# Shaping a nanobody against MazF

The target is the mRNA interferase MazF from Sphingomonadales: MPFPFVERPRLRPRPVLLVTDALPGTDDVAWALMITTAENAGWPDDVSLIERHREFGLPVPCVIRTAKIATVQVSDVPHIGRLSDDLLDAVRVKLQRLLSL

The starting binder is a nanobody: QVQLVESGGGLVQAGGSLRLSCTASGYGFLILAEAWYRQAPGKERELVAAIFGFGTLKYADSVKGRFTISRDNTKNTVSLQMDSLKPEDTAVYYCNAKTLDLRTQEIEDFWGQGTQVTVSS

Predicted structure:
């Protein structure tokens, strides 16, 4: 199921947005995007969750930082919530721009 | 590192079809998107079609309805089916992969060496 918010398995877990399922031919790795608090907002291609963060299971106002790509090994990763289709479309448009496509 | 191997080019009469293929090999990367570009003599390289890891497809206006990009993830192969070919489609076609290096976390572009497509009138 693409596009869940998940916790990264780290000493201090941080939420990220998965934008793919685990890709074939990888060691269960998916393309993800970093999330940061609204206090750190202001990058040109941030997608705002400031007014809707609770809808997605996120406890504080935050933004999706489309310019900061991450990878996640998706086995045993806790699921937090799901992004709405309208915001997902906005993220995908910005990812196309990031890749110059 | 990543290597892209292209195949399927050649000479075809107008109205005909060709299928280009591009197979990625290597390790230590995640493919974020794959694309076909083309460059005709005296012109700049232009995007023809792209497919993203999240499934979105894009096409140049000049090829919509005639060309189809598709991906076989089990073979790490992207294909471009080119139908209703016109002399204006004559170009060297290049496969491109936009990758994330899993060690450095940097986005990189890799290019095939190109395959000639010639459409005779």
């Amino acid at each position: 199921m693409p596009f869940p918010f998940v916790e990264r398995p780290r000493l201090r877990p941080r939420p990220v947005l998965l934008v793919t399922d685990a890709l074939p031919g990888t060691d269960d790795v998916a393309w993800a995007l970093m999330i940061t608090t609204a206090e750190n907002a202001g990058w040109p291609d941030d997608v705002s969750l400031i007014e809707r963060h609770r809808e997605f299971g996120l406890p504080v106002p935050c933004v999706i930082r489309t310019a900061k790509i991450a990878t996640v090994q998706v086995s045993d990763v806790p699921h937090i919530g799901r992004l709405s289709d309208d915001l997902l479309d906005a993220v995908r448009v910005k990812l196309q721009r990031l890749l110059s496509l | 590192q990543v290597q892209l191997v292209e195949s399927g080019g050649g000479l075809v009469q107008a109205g005909g079809s060709l299928r280009l293929s591009c197979t990625a090999s290597g390790y230590g990367f995640l493919i974020l998107a794959e694309a076909w570009y083309r460059q005709a003599p005296g012109k700049e390289r232009e995007l023809v079609a792209a497919i993203f890891g999240f499934g979105t497809l894009k096409y140049a206006d000049s090829v919509k309805g005639r060309f189809t990009i598709s991906r076989d993830n089990t073979k790490n192969t992207v294909s471009l089916q080119m139908d209703s070919l016109k002399p204006e489609d004559t170009a060297v076609y290049y496969c491109n992969a936009k990758t994330l290096d899993l060690r450095t976390q940097e986005i990189e572009d890799f290019w095939g060496q190109g395959t000639q497509v010639t459409v005779s009138s």

Numbering is sequential along each chain, with no antibody scheme applied. The site on MazF is largely hydrophobic, combining strand residues such as W31 and I69, a helix bearing R92, L95, Q96 and L99, and the terminal L101. All structures here are modelled, and all binding effects are computed from them rather than measured. Each step mutates the best design so far, the incumbent.

## Step 1: F54→M, T56→Y, Q105→F

Binder F54 rests against target F3, W31, R92 and L95, while binder T56 and Q105 only graze MazF. Can the aromatic rings be redistributed?

Prediction: Computed affinity falls sharply, and no reliable pose emerges. The three mutations' effects cannot be separated.

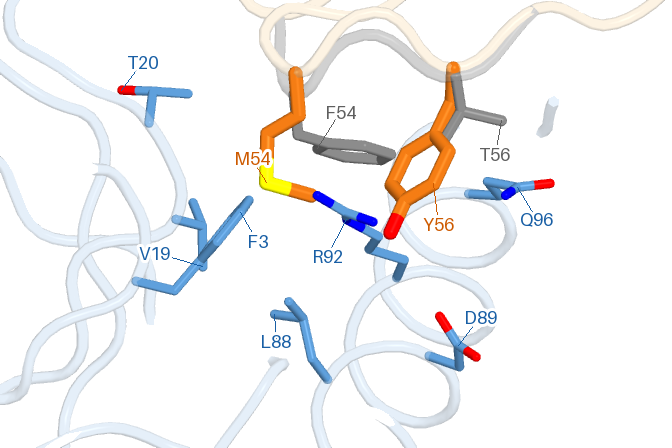
F54→M and T56→Y near target F3, R92 and Q96, with old side chains gray, new ones orange and target residues blue. In every panel, a dashed line is a polar contact in that particular model; the text follows the consensus of the predictions, so the two can differ.

## Step 2: K58→L

Binder K58 touches target L101 and hydrogen-bonds to its backbone. Will leucine serve?

Prediction: The variant is inferior by the score. The pose shifts and the leucine meets target Q96 instead. Losing the hydrogen bond probably removes an anchor.

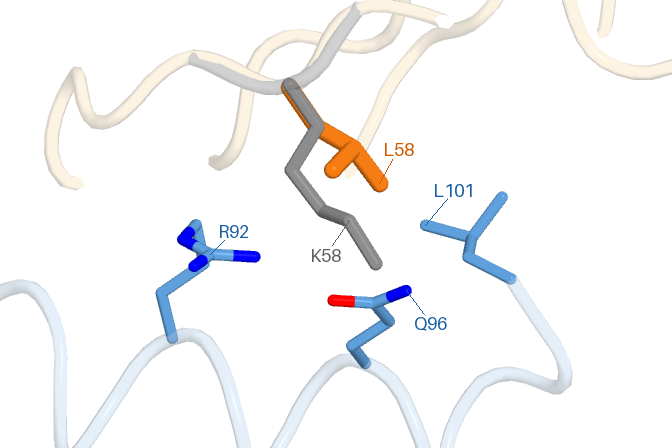
K58→L with target R92, Q96 and L101.

## Step 3: L32→W

In CDR1, binder L32 lies against target W31 and L99. What does a larger hydrophobe do?

Prediction: Tryptophan is computed to be strongly unfavorable. The binder cannot be placed with confidence, perhaps because the ring overfills this space.

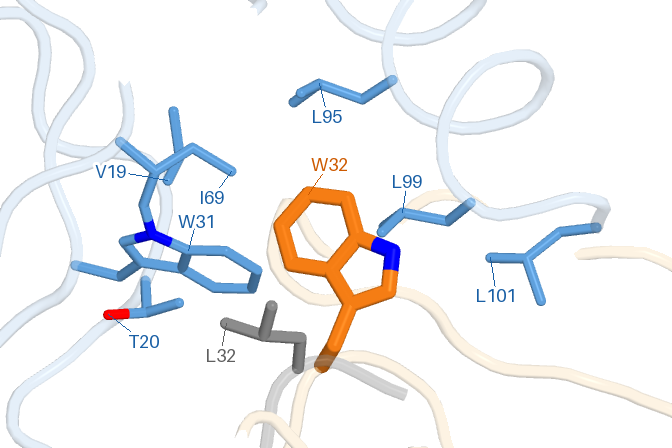
L32→W with target W31 and L99.

## Step 4: G53→Q, K98→L, I107→M

Binder G53 skims target T20 and W31. In CDR3, K98 meets target L99 and L101, and I107 meets target I69, L98 and L99. What if all three change?

Prediction: Modelled affinity drops steeply. Without a dependable pose, no contact explains why.

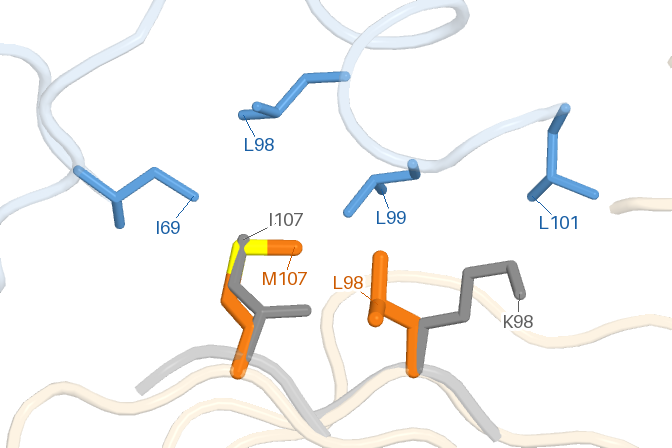
I107→M and K98→L with target I69, L98, L99 and L101.

## Step 5: A33→M

Binder A33 hardly reaches target L99 and L101. Is a longer side chain useful?

Prediction: Methionine is predicted to be very damaging, and the pose is uncertain. Light contact need not mean spare room.

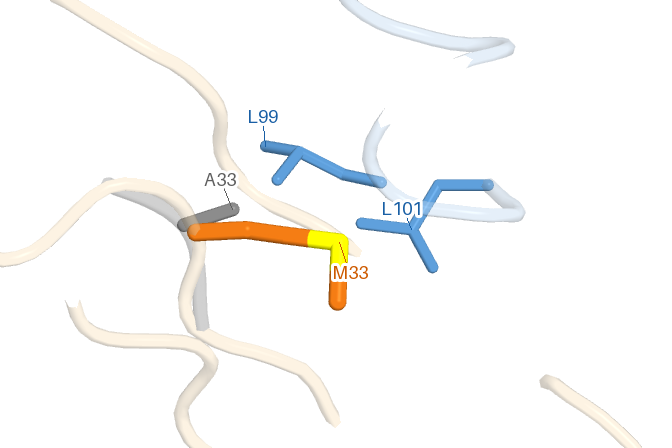
A33→M with target L99 and L101.

## Step 6: L30→S

Binder L30 leans on target L23 and W31. How does a small polar residue fare?

Prediction: Serine is far inferior by the score, with no settled pose. It presumably covers too little of this nonpolar patch.

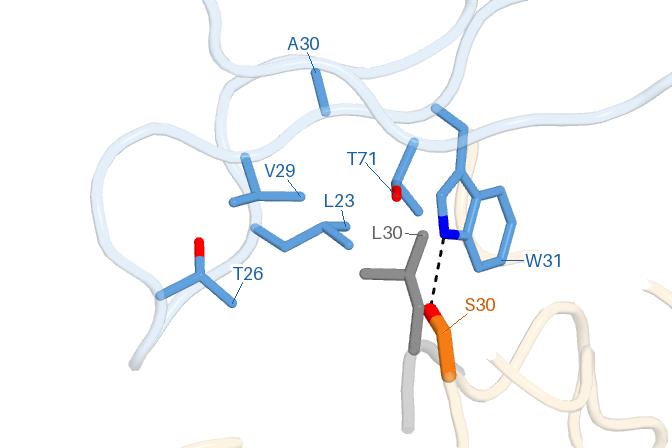
L30→S with target L23, V29 and W31.

## Step 7: L30→W, A35→F, F54→V

Binder L30 and F54 both contact target W31, and binder A35 brushes target L101. What if bulk moves from CDR2 to CDR1?

Prediction: The combination is computed to be highly unfavorable, leaving the pose unresolved. Crowding and lost packing are both possible causes.

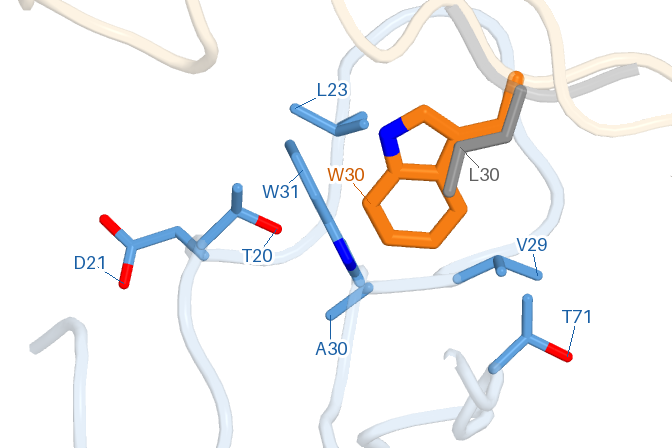
L30→W with target L23, W31 and T71.

## Step 8: F52→I, G53→N, F54→D

In CDR2, F52 contacts target Q96, L99 and L101, while G53 skims target W31 and F54 presses against it. Can this loop become more polar?

Prediction: Expected affinity plunges, and no convincing complex forms. Burying aspartate could be costly, though this step does not isolate it.

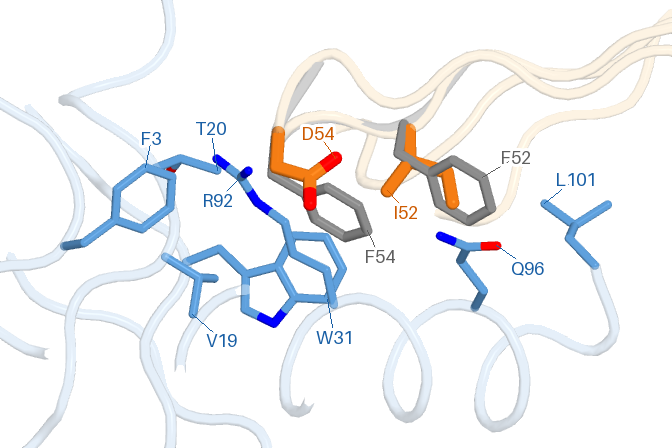
F54→D and F52→I with target W31, R92, Q96 and L101.

## Step 9: A50→Y

Binder A50 sits against target L101. What happens with a ring here?

Prediction: Tyrosine is predicted to be severely damaging. No firm pose results, suggesting that it takes space the target's last residue needs.

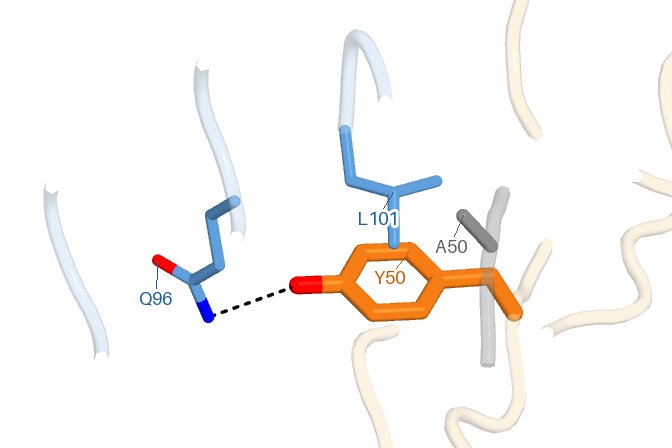
A50→Y with target Q96 and L101.

## Step 10: F52→L

Binder F52 spans target Q96, L99 and L101. Will another hydrophobe do?

Prediction: Computed affinity falls a long way, and the placement becomes doubtful. The ring's broad, flat face seems to matter beyond hydrophobicity alone.

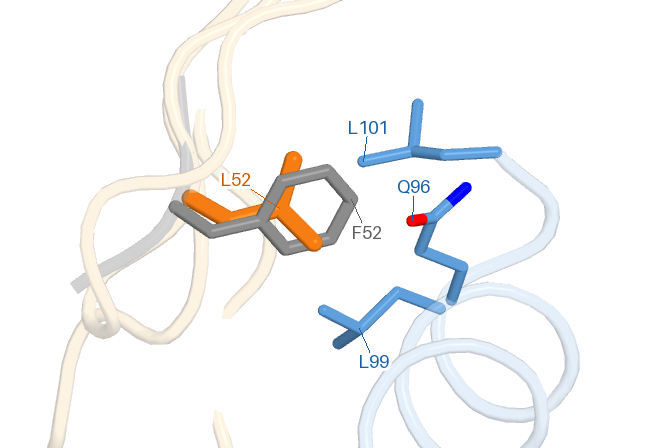
F52→L with target Q96, L99 and L101.

## Step 11: G53→S

Binder G53 makes only glancing contact with target T20 and W31. What does a small side chain bring?

Prediction: Modelled affinity rises, and this variant becomes the incumbent. Serine also grazes target L23, while binder L30 loses its packing against target W31. These contacts do not explain the gain, but serine may steady the loop.

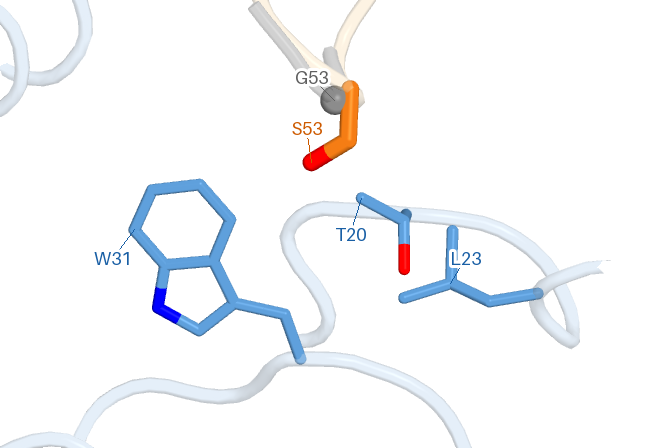
G53→S with target T20, L23 and W31.

## Step 12: L30→I, D101→P, D109→E

Binder L30 now touches target L23 and V29, while D101 and D109 in CDR3 have no lasting target contact. Does changing them matter?

Prediction: The trio is superior by the score and joins S53 in the incumbent. Binder I30 adds target W31 and T71. Binder L100 gains target A70 and T71, and binder L102 also reaches T71, although binder K98 leaves target L101. Isoleucine may fit more closely and proline may organize CDR3, but no mutation earns individual credit.

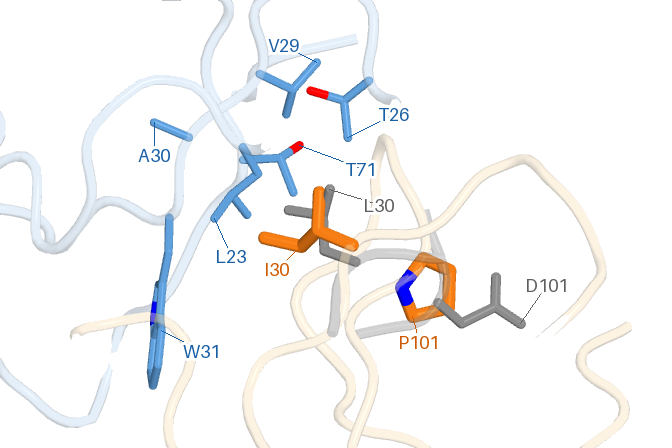
L30→I and D101→P with target L23, V29, W31 and T71.

## Step 13: T56→D

Binder T56 lies at the fringe of target R92 and Q96. What does an acid do beside them?

Prediction: Aspartate is predicted to be tolerated, with essentially no change, so the incumbent keeps threonine. A hydrogen bond to target Q96 appears, perhaps only repaying the cost of shedding water.

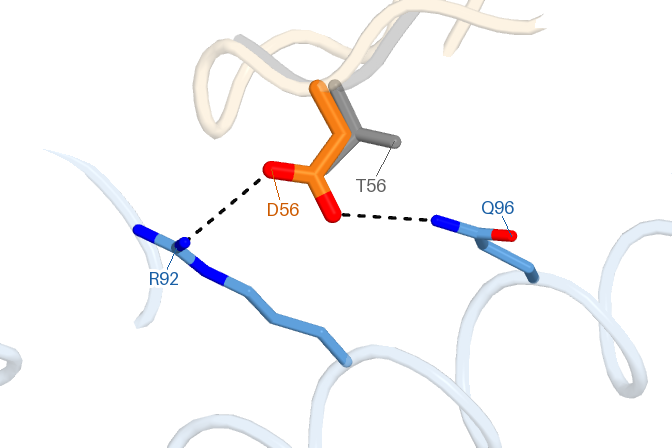
T56→D with target R92 and Q96.

## Step 14: A35→I, F54→G, L102→S

Binder A35 brushes target L101, binder F54 now contacts target V19, W31, R92 and L95, and binder L102 covers target V29 and T71. What if one grows and two shrink?

Prediction: The result is far inferior by the score and lacks a trustworthy pose. Lost hydrophobic packing is a plausible contributor.

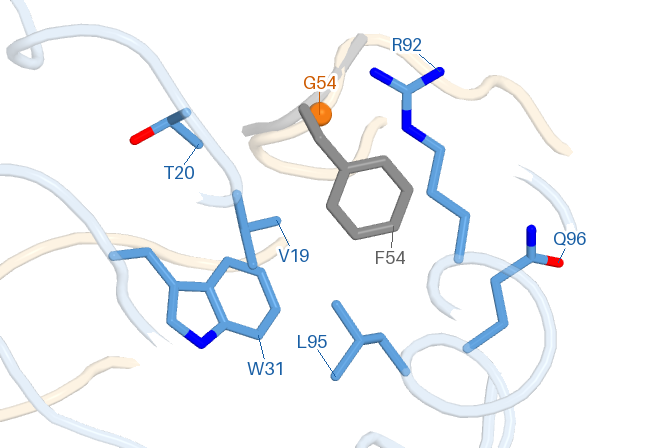
F54→G with target V19, W31, R92 and L95.

## Step 15: S53→D

Binder S53 lightly touches target T20, L23 and W31. How is a charge received?

Prediction: Aspartate is computed to be very unfavorable. It packs against target T20, while framework residue N73 loses target P24. A carboxylate probably suits these mostly nonpolar surroundings poorly.

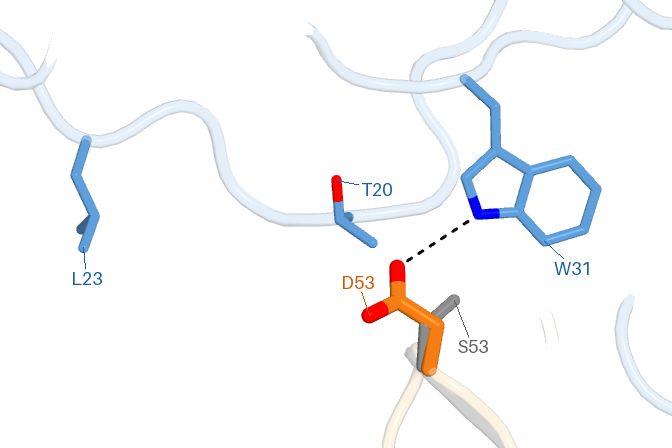
S53→D with target T20, L23 and W31.

## Step 16: F54→Y

Binder F54 nestles among target V19, W31, R92 and L95. Does one hydroxyl make a difference?

Prediction: Expected affinity falls sharply. Tyrosine keeps the same partners and binder K98 regains target L101, so the contacts offer no explanation. The hydroxyl may be buried without a hydrogen bond.

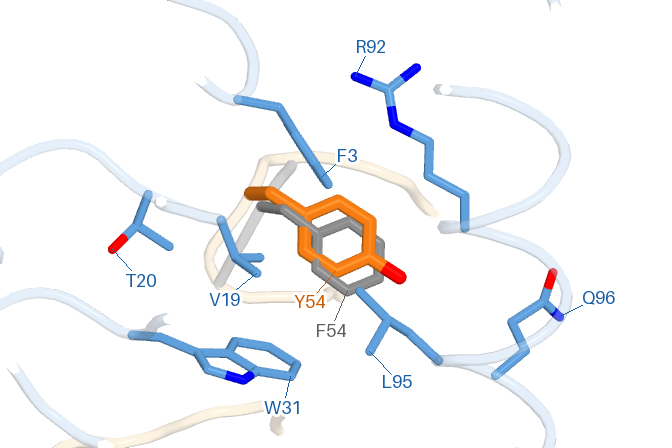
F54→Y with target V19, W31, R92 and L95.

## Step 17: L32→F, S53→R, F54→L

Binder L32 and F54 bear on target W31, which binder S53 only skims. Can that tryptophan take new neighbors?

Prediction: The set is predicted to be highly damaging, with no clear pose. Any of the three could disturb the fit.

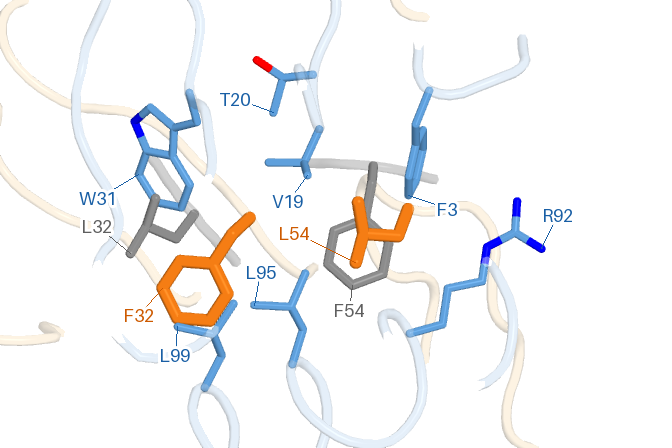
F54→L and L32→F with target W31, L95 and L99.

## Step 18: S53→P

Between CDR2's two phenylalanines, S53 grazes target T20, L23 and W31. What does a rigid residue do here?

Prediction: Modelled affinity drops heavily, and the pose is undetermined. Proline may force a backbone shape that misplaces the flanking rings.

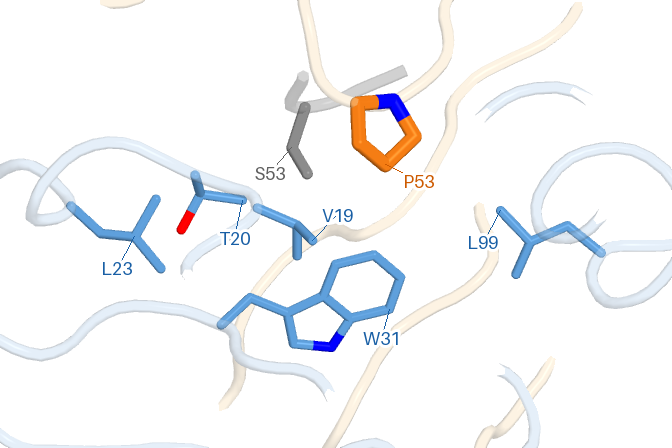
S53→P with target T20, L23 and W31.

## What MazF wants from a binder

The best design comes from step 12 and carries L30→I, G53→S, D101→P and D109→E. It is far superior to the start by the score, with a confidently modelled interface.

Its sequence is: QVQLVESGGGLVQAGGSLRLSCTASGYGFIILAEAWYRQAPGKERELVAAIFSFGTLKYADSVKGRFTISRDNTKNTVSLQMDSLKPEDTAVYYCNAKTLPLRTQEIEEFWGQGTQVTVSS

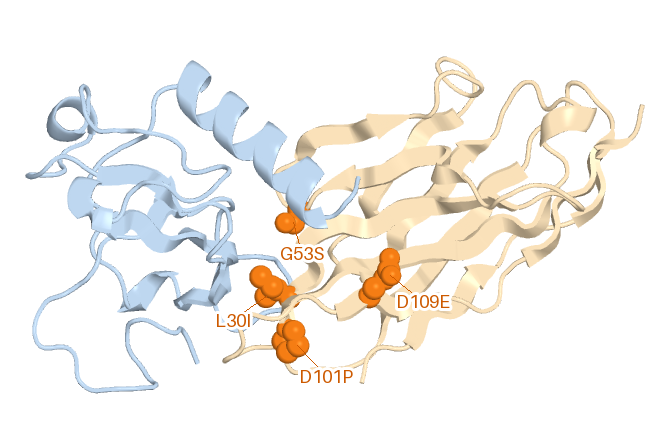
The final complex, with MazF pale blue, the nanobody pale orange and side chains that differ from the start as orange spheres.

The predictions favor closely fitted hydrophobic side chains. Binder I30, L32 and F54 surround target W31, binder F52 covers the end of the target's helix, and CDR3 residues L100, L102 and I107 extend the packing over the target's strands. Binder K58 and K98 add hydrogen bonds to the backbones of target L101 and L99, respectively.

They also favor small binder residues beside this core: alanine at 33 and 50, and serine at 53, where aspartate and proline fare badly. Position 56 accepts either threonine or aspartate. The single mutations argue against tryptophan at 32, serine at 30, leucine at 52 or 58, and even one added hydroxyl on the ring at 54.